# Reshaping a minibinder against 7,8-dihydroneopterin aldolase

The target, 7,8-dihydroneopterin aldolase from an Eisenbacteria bacterium: MDRMSLVNMVLFPRLGVTEWEKEGVNKVALDLDLYLDMEAAAREDRMSATVDYSEVYTRVQEVSKVRKYHLIESLTHDIVQTVFESFPQVVRVVARLRKKNLPFDANLDHVEVSLDRSR

The starting binder, 92 residues long: MSKKEKRESVIRQIYQIVVKHGKIEDKEKQEKGFKRLLALLDEIFTEAKSPKIREEHAYDVLDHLIDNDKIKSKKDKERLEKLLLKLAKLYN

Folding the sequences together gives this model.
Amino acid sequence: MDRMSLVNMVLFPRLGVTEWEKEGVNKVALDLDLYLDMEAAAREDRMSATVDYSEVYTRVQEVSKVRKYHLIESLTHDIVQTVFESFPQVVRVVARLRKKNLPFDANLDHVEVSLDRSR
Amino acid sequence: MSKKEKRESVIRQIYQIVVKHGKIEDKEKQEKGFKRLLALLDEIFTEAKSPKIREEHAYDVLDHLIDNDKIKSKKDKERLEKLLLKLAKLYN
Repeated sequence: MDRMSLVNMVLFPRLGVTEWEKEGVNKVALDLDLYLDMEAAAREDRMSATVDYSEVYTRVQEVSKVRKYHLIESLTHDIVQTVFESFPQVVRVVARLRKKNLPFDANLDHVEVSLDRSR
Repeated sequence: MSKKEKRESVIRQIYQIVVKHGKIEDKEKQEKGFKRLLALLDEIFTEAKSPKIREEHAYDVLDHLIDNDKIKSKKDKERLEKLLLKLAKLYN
């Protein structure tokens, strides 16, 4: 199945579950894989037959700012849901959200949550 | 003064506002917090793809610091905004 990916999208969500959120800036990075049939768009060179990735970017940015999240899983869930609600052509979404700046001294690169959902 | 030294000086001034409003009195905790903020802001502004994106991120950082540290002083908010915009330009 064909795929469009937005890679390393930086977000500044409101997170409220830890001392980290109280002491600093919450930055996360998102990989978003959108699965859809691209045959018509590719053959016809027609914008209306594909997903507008700039609109996806805008909608995801908005979701990250609309409310305070206690879990990065919940933010990631809402990102997936807004994609399904706004882009009917998308039949499957894989969202991988990474938080690199942790509130403790950790010998690891990041924490990642991965949600894989189909309609 | 090198660009690195200018960036650190600006971040130190930003962090002093955070310390004031967060009422962080433990000197060891202050220094750890400063190093953490320094590393984070350096990453944010280095990774940004353009001056326009750096400015946008400066406003994202501003909003977070105001909200997270409950900064209500108009004077301090304006100073924080000026410092963050100055910092962003030091990465251009």

The site consisted mostly of target loops, with nonpolar F12 and V25 set among polar and charged residues such as R14, E23, N26 and K27, and with K65 on a nearby helix. The binder faced it with its second and third helices. Every structure and outcome here was computed rather than measured, with binding judged from models of the complex.

## R to N at position 36, I to G at position 44

With N36 and G44 in the binder, predicted binding went down sharply. On the second helix, R36 had formed a salt bridge with target E23, and I44 had rested against target F12 and K27. Glycine removes that nonpolar bulk and tends to weaken helices, but the variant could not be placed reliably, so the cause remained open. The starting design stayed the current lead.

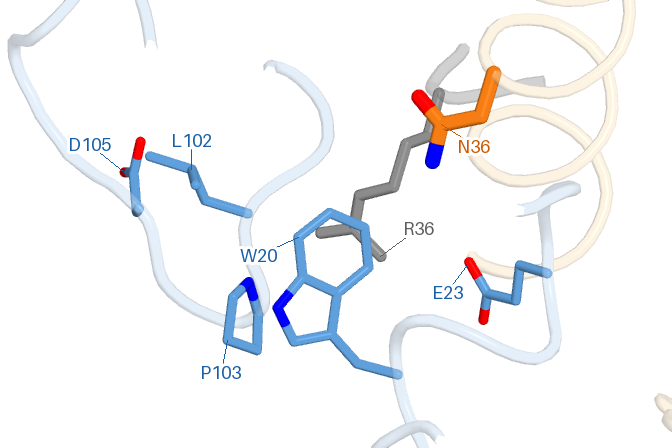
R to N at position 36 near target E23 and D105, with the old side chain gray, the new one orange and target residues blue. The close-ups each come from a single predicted structure, whose polar contacts are dashed; a bond that most other predictions lack is treated as absent in the text.

## E to D at position 43, D to L at position 63

These mutations were likely very detrimental to binding relative to the current lead, and were dropped. Binder E43, on the second helix, had paired with target K27, while D63, on the third, only grazed target R14. A shorter acid might fall short of the lysine, though the model was too uncertain to show it.

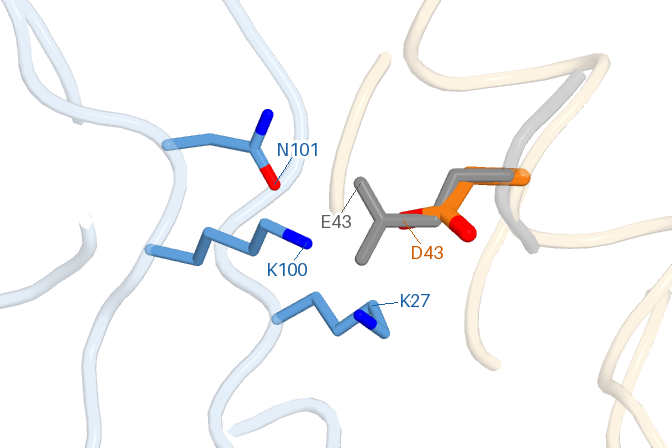
E to D at position 43, laid onto the earlier design's pose, with target K27, K100 and N101.

## R to L at position 36, L to K at position 65

Predicted binding after this pair was greatly reduced, leaving the current lead in place. Leucine could not keep the salt bridge to target E23, and lysine put a charge where binder L65, on the third helix, had covered target V25. Either might have hurt; no dependable pose emerged.

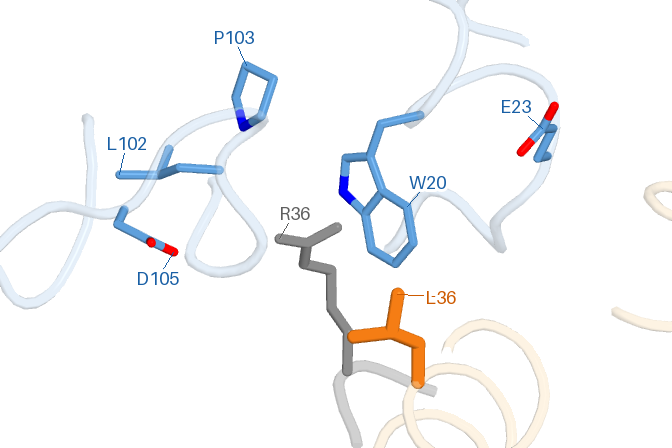
R to L at position 36, with target W20, E23 and D105.

## D to Y at position 60, H to N at position 64

For this third-helix pair, predicted binding was higher, and the variant became the current lead. Binder D60 had touched target F12 and formed a salt bridge with target K65; tyrosine lay against both and hydrogen-bonded to the lysine.

Binder N64 kept the histidine's hydrogen bonds to the backbone of target F12 and N26 and its packing on V25 and N26, but gave up the packing on F12 and a hydrogen bond to R14. Binder N68 also gained contacts with target V17 and N26. The smaller amide may have let the helix settle against the loop, although the two mutations could not be separated.

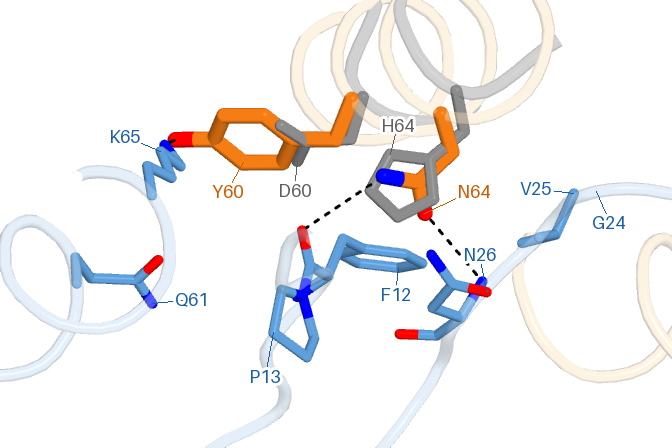
H to N at position 64 and D to Y at position 60, with target F12, V25, N26 and K65.

## L to I at position 40, L to F at position 41

In comparison to the current lead, this second-helix variant showed essentially no change in predicted affinity, and it was not kept. Binder I40 retained the leucine's contacts with target V25 and N101 but lost K27, while F41 leaned on V25, which L41 had only brushed. These small changes may have offset each other.

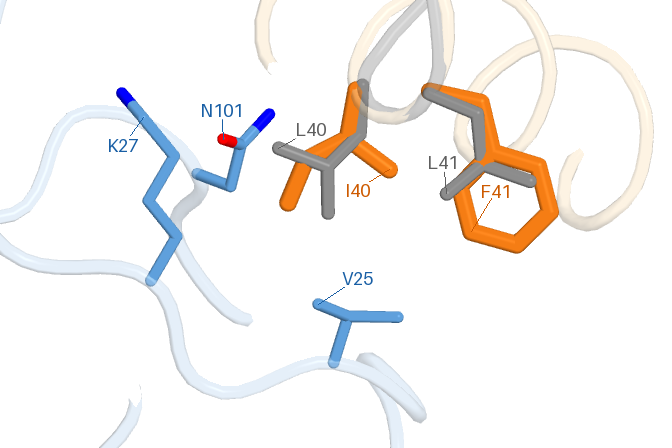
L to I at position 40 and L to F at position 41, with target V25, K27 and N101.

## R to E at position 36, D to F at position 69

With E36 and F69 in the binder, predicted binding went up, making this the current lead. R36, by then paired with target D105, gave way to an acid close to target E23, ordinarily an unfavorable arrangement. On the third helix, D69 had hardly reached the target, whereas phenylalanine lay across target E23 and G24. Binder L40 also picked up E23. The added packing may have outweighed the repulsion, but neither mutation was tested alone.

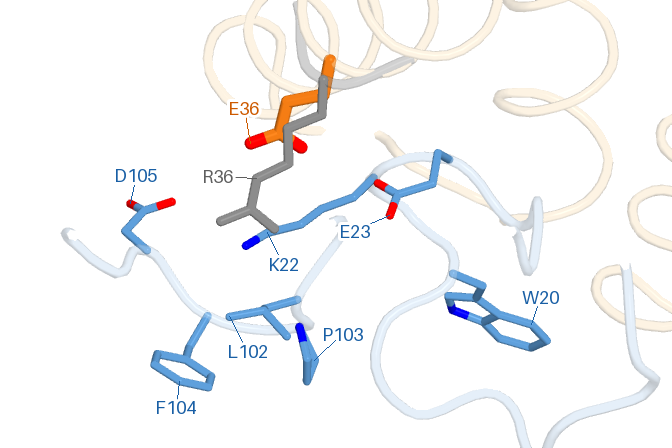
R to E at position 36, with target K22, E23 and D105.

## Y to F at position 15, K to I at position 29

This pair was likely detrimental to binding relative to the current lead, and was discarded. Neither position, on the binder's first and second helices respectively, held a steady target contact before or after. Binder L40 lost target E23 and N101, suggesting an indirect effect that the mutated residues' own contacts did not explain.

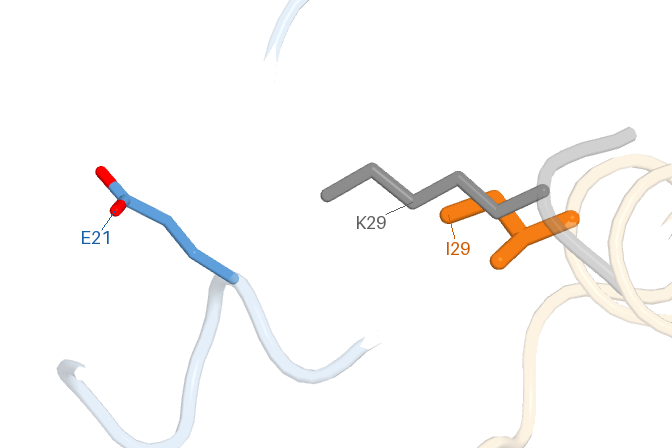
K to I at position 29, with target E21.

## I to L at position 24, N to F at position 68

Predicted binding after these mutations was much reduced, and the current lead stood. Binder I24 sat in a loop without lasting target contact. N68, on the third helix, had hydrogen-bonded to target N26 and the backbone of G24, which a phenyl ring cannot do. That made position 68 the likelier culprit, though there was no trustworthy pose to confirm it.

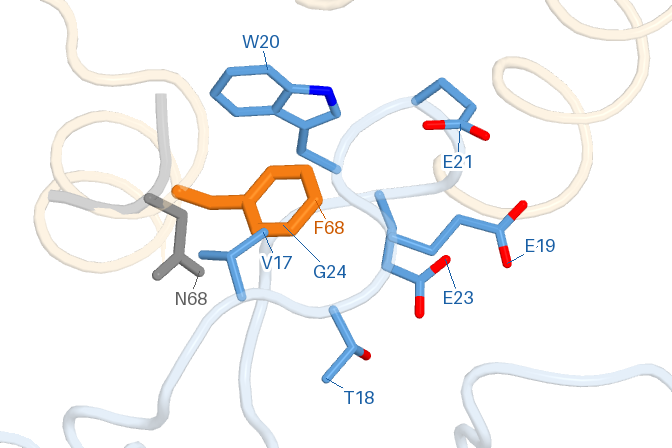
N to F at position 68, laid onto the earlier design's pose, with target V17, E23 and G24.

## L to Y at position 37, E to K at position 47

For this second-helix pair, predicted binding was lower, so neither was retained. Binder L37 had packed against target E23; tyrosine hydrogen-bonded to its backbone instead. Binder E47 had formed a salt bridge with target K27, whereas lysine, carrying the same charge as that partner, found no stable contact. Binder L40 also lost target N101. The new hydrogen bond apparently did not cover these losses.

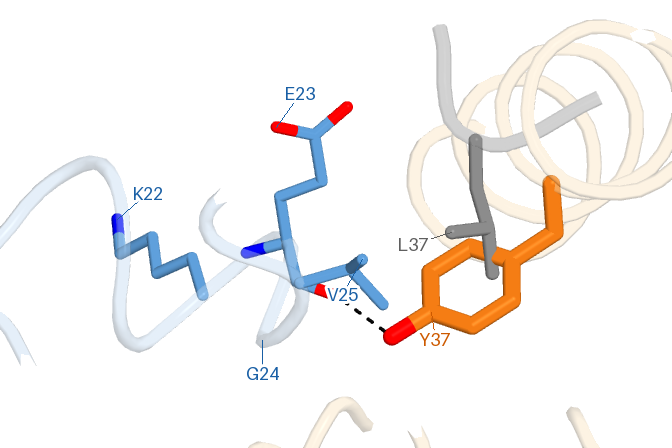
L to Y at position 37, with target E23, G24 and V25.

## L to D at position 40, E to Q at position 47

In comparison to the current lead, this variant showed a large loss of predicted affinity and was set aside. Binder L40 had touched target E23, V25, K27 and N101; aspartate offered only a salt bridge to K27. Binder Q47 left K27 for target V10 and the backbone of N8. Binder V61 and L65 also came away from target F12 and V25 respectively, suggesting that the nonpolar center had loosened.

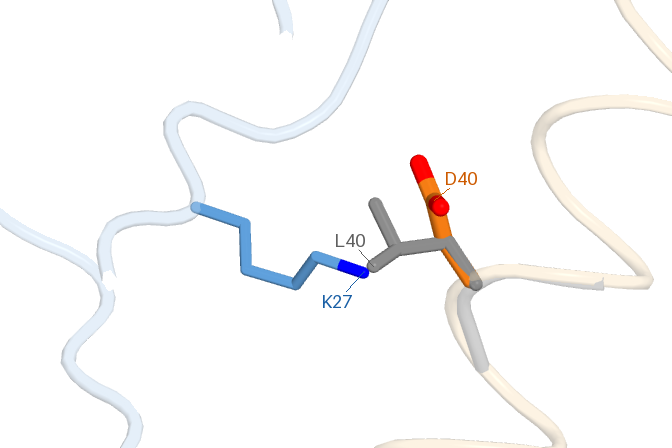
L to D at position 40, with target K27 and the old binder laid onto the new pose.

## L to Y at position 37, L to V at position 40

With Y37 and V40 in the binder, predicted binding went down, and the current lead was unchanged. Tyrosine again traded packing on target E23 for a backbone hydrogen bond. The shorter valine reached only target N101, binder L65 lost target V25, and target R14 switched partners from binder D67 to D63. Poorer coverage of V25 plausibly contributed.

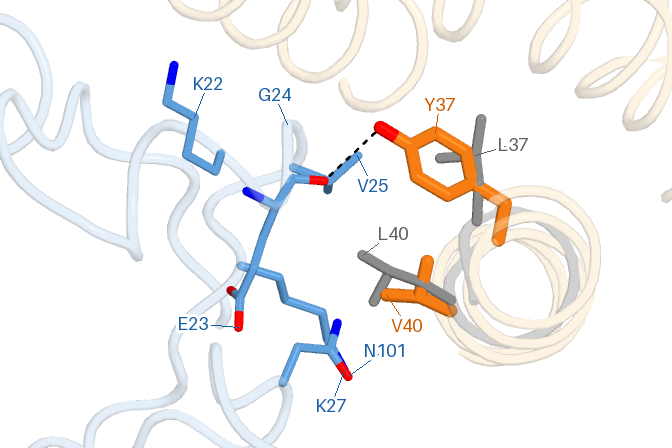
L to V at position 40 and L to Y at position 37, with target E23, V25, K27 and N101.

## E to A at position 47, Y to F at position 60

These mutations were likely strongly detrimental to binding relative to the current lead, and were not adopted. Binder F60 kept the tyrosine's packing on target F12 and K65, while A47 gave up the salt bridge to target K27, and binder H57 lost target V10. The missing charge pair was the most visible explanation, although the lost hydroxyl could also have mattered.

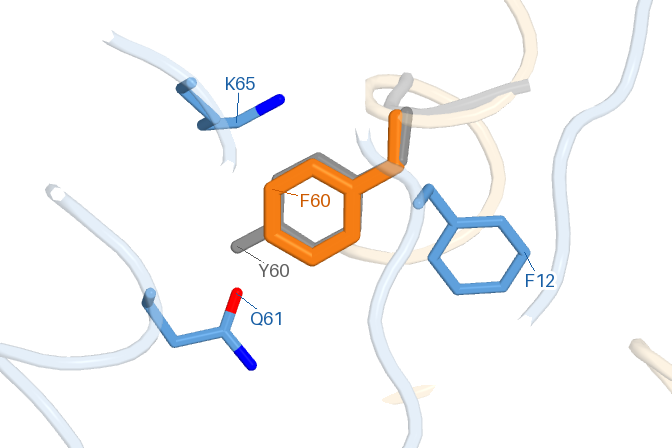
Y to F at position 60, with target F12, Q61 and K65.

## H to E at position 57, Y to D at position 60

Predicted binding after this third-helix pair was improved, and it became the current lead. Binder E57 kept the histidine's contact with target F12 but not V10. Position 60 returned to its original aspartate, still touching F12 and restoring the salt bridge to target K65. Extra negative charge may have suited this lysine-bearing surface. Tyrosine was evidently dispensable here, hinting that N64 had contributed to the earlier gain.

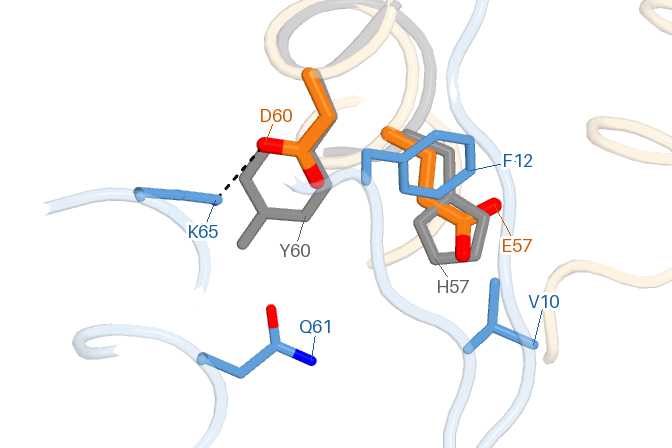
Y to D at position 60 and H to E at position 57, with target V10, F12 and K65.

## E to Y at position 57, F to L at position 69

For this pair, predicted binding was lower, and the current lead was kept. Binder Y57 added target V10 to the F12 contact but removed a negative charge. Binder F69 had spread over target W20, E23 and G24, whereas leucine merely skimmed K22. Either loss could have outweighed the extra packing.

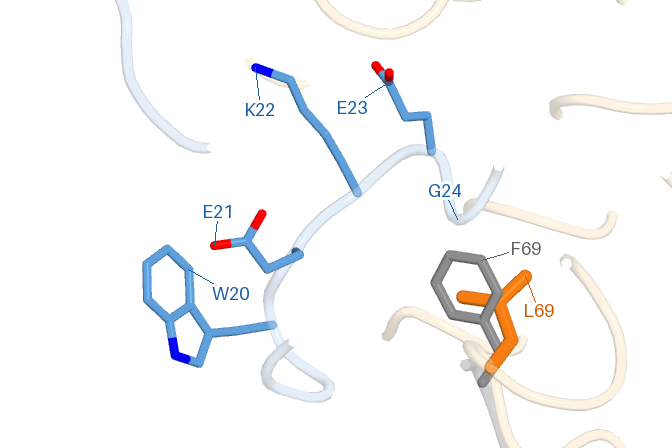
F to L at position 69, with target W20, K22, E23 and G24.

## E to D at position 47, F to R at position 69

In comparison to the current lead, this variant showed a large drop in predicted affinity and was abandoned. Binder D47 kept the charge but lost target K27, presumably for lack of reach. Binder R69 touched target E23 and hydrogen-bonded to its backbone, but relinquished W20 and G24. The whole binder shifted, and its L40 left target E23 and N101, so the damage was not purely local.

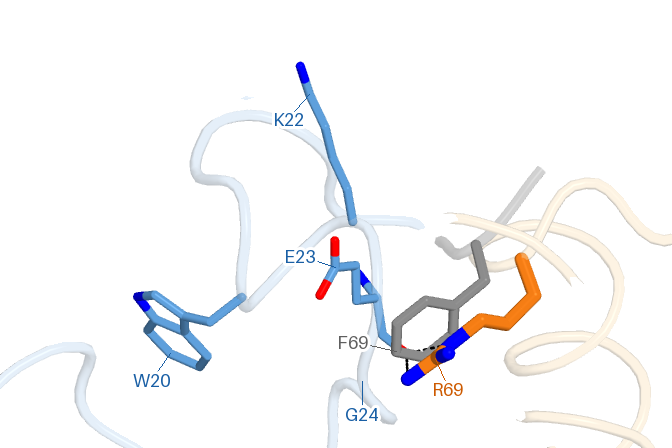
F to R at position 69, with target W20, E23 and G24.

## K to Q at position 32, F to N at position 69

With Q32 and N69 in the binder, predicted binding stayed about level, and the current lead remained. On the second helix, K32 had paired with target D105, but neither new residue held a steady contact, and binder E43 lost its salt bridge to target K100. The contacts did not explain this tolerance, which argued against the ring at 69 being essential.

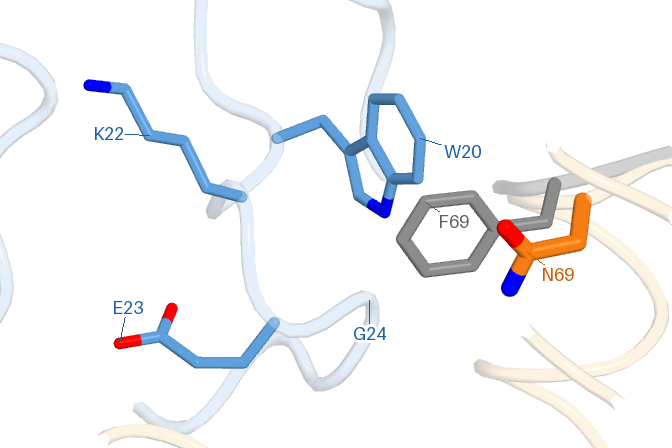
F to N at position 69, with target W20, E23 and G24.

## N to Q at position 64, F to L at position 69

This pair was likely detrimental to binding relative to the current lead, and was not carried forward. Binder Q64 kept the asparagine's backbone hydrogen bonds to target P13 and N26 and added contacts with F12, while L69 made no steady contact. However, binder N68 lost its hydrogen bond to target N26, and L40 lost target E23 and N101. The longer amide may have nudged the helices, although leucine at 69 had accompanied a predicted decline before.

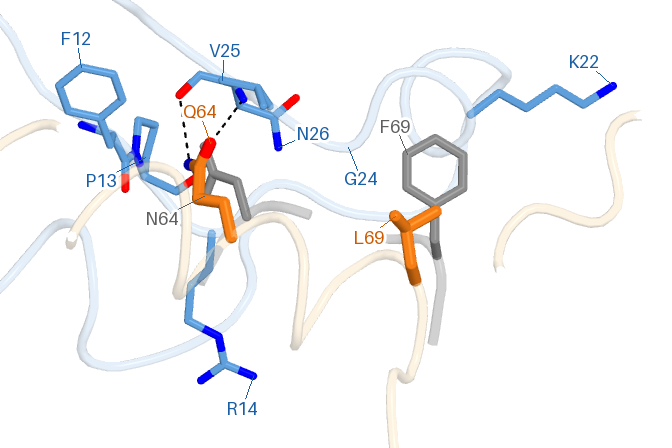
N to Q at position 64 and F to L at position 69, with target F12, P13, N26 and G24.

## The final design

The best design came from the trial that introduced E57 and restored D60: MSKKEKRESVIRQIYQIVVKHGKIEDKEKQEKGFKELLALLDEIFTEAKSPKIREEEAYDVLDNLIDNFKIKSKKDKERLEKLLLKLAKLYN

It differed from the start at E36, E57, N64 and F69, had a confidently modelled interface, and was predicted to bind far better.

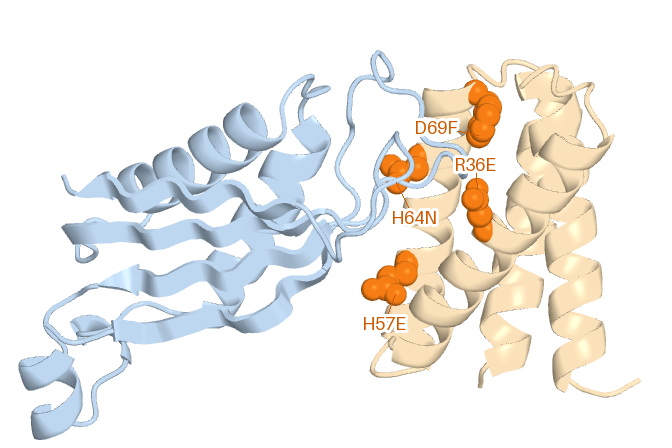
The final complex, with the target pale blue, the binder pale orange and side chains that differ from the start as orange spheres.

## What the target wants from a binder

Mutations always came in pairs, so preferences at single positions were inferences. The predictions favored a nonpolar center, with binder L40, I44, V61 and L65 covering target F12 and V25, and L37 against target E23. Isoleucine at 40 was tolerated alongside F41. Compact amides at binder 64 and 68 suited the hydrogen-bonding groups of the target loop, around P13, G24 and N26.

Around that center, the predictions favored acids facing the target's basic residues: binder E43 and E47 at K27, D60 at K65 and D67 at R14. Every variant that replaced E47 fared worse, even with aspartate. Binder E36, E57 and F69 arrived in favorable pairs, but their individual value was unresolved.

The predictions disfavored variants that shrank or charged the nonpolar center, shortened the glutamates at 43 or 47, or put aromatic rings at 37 or 68, and a new contact often failed to make up for disturbing the existing ones.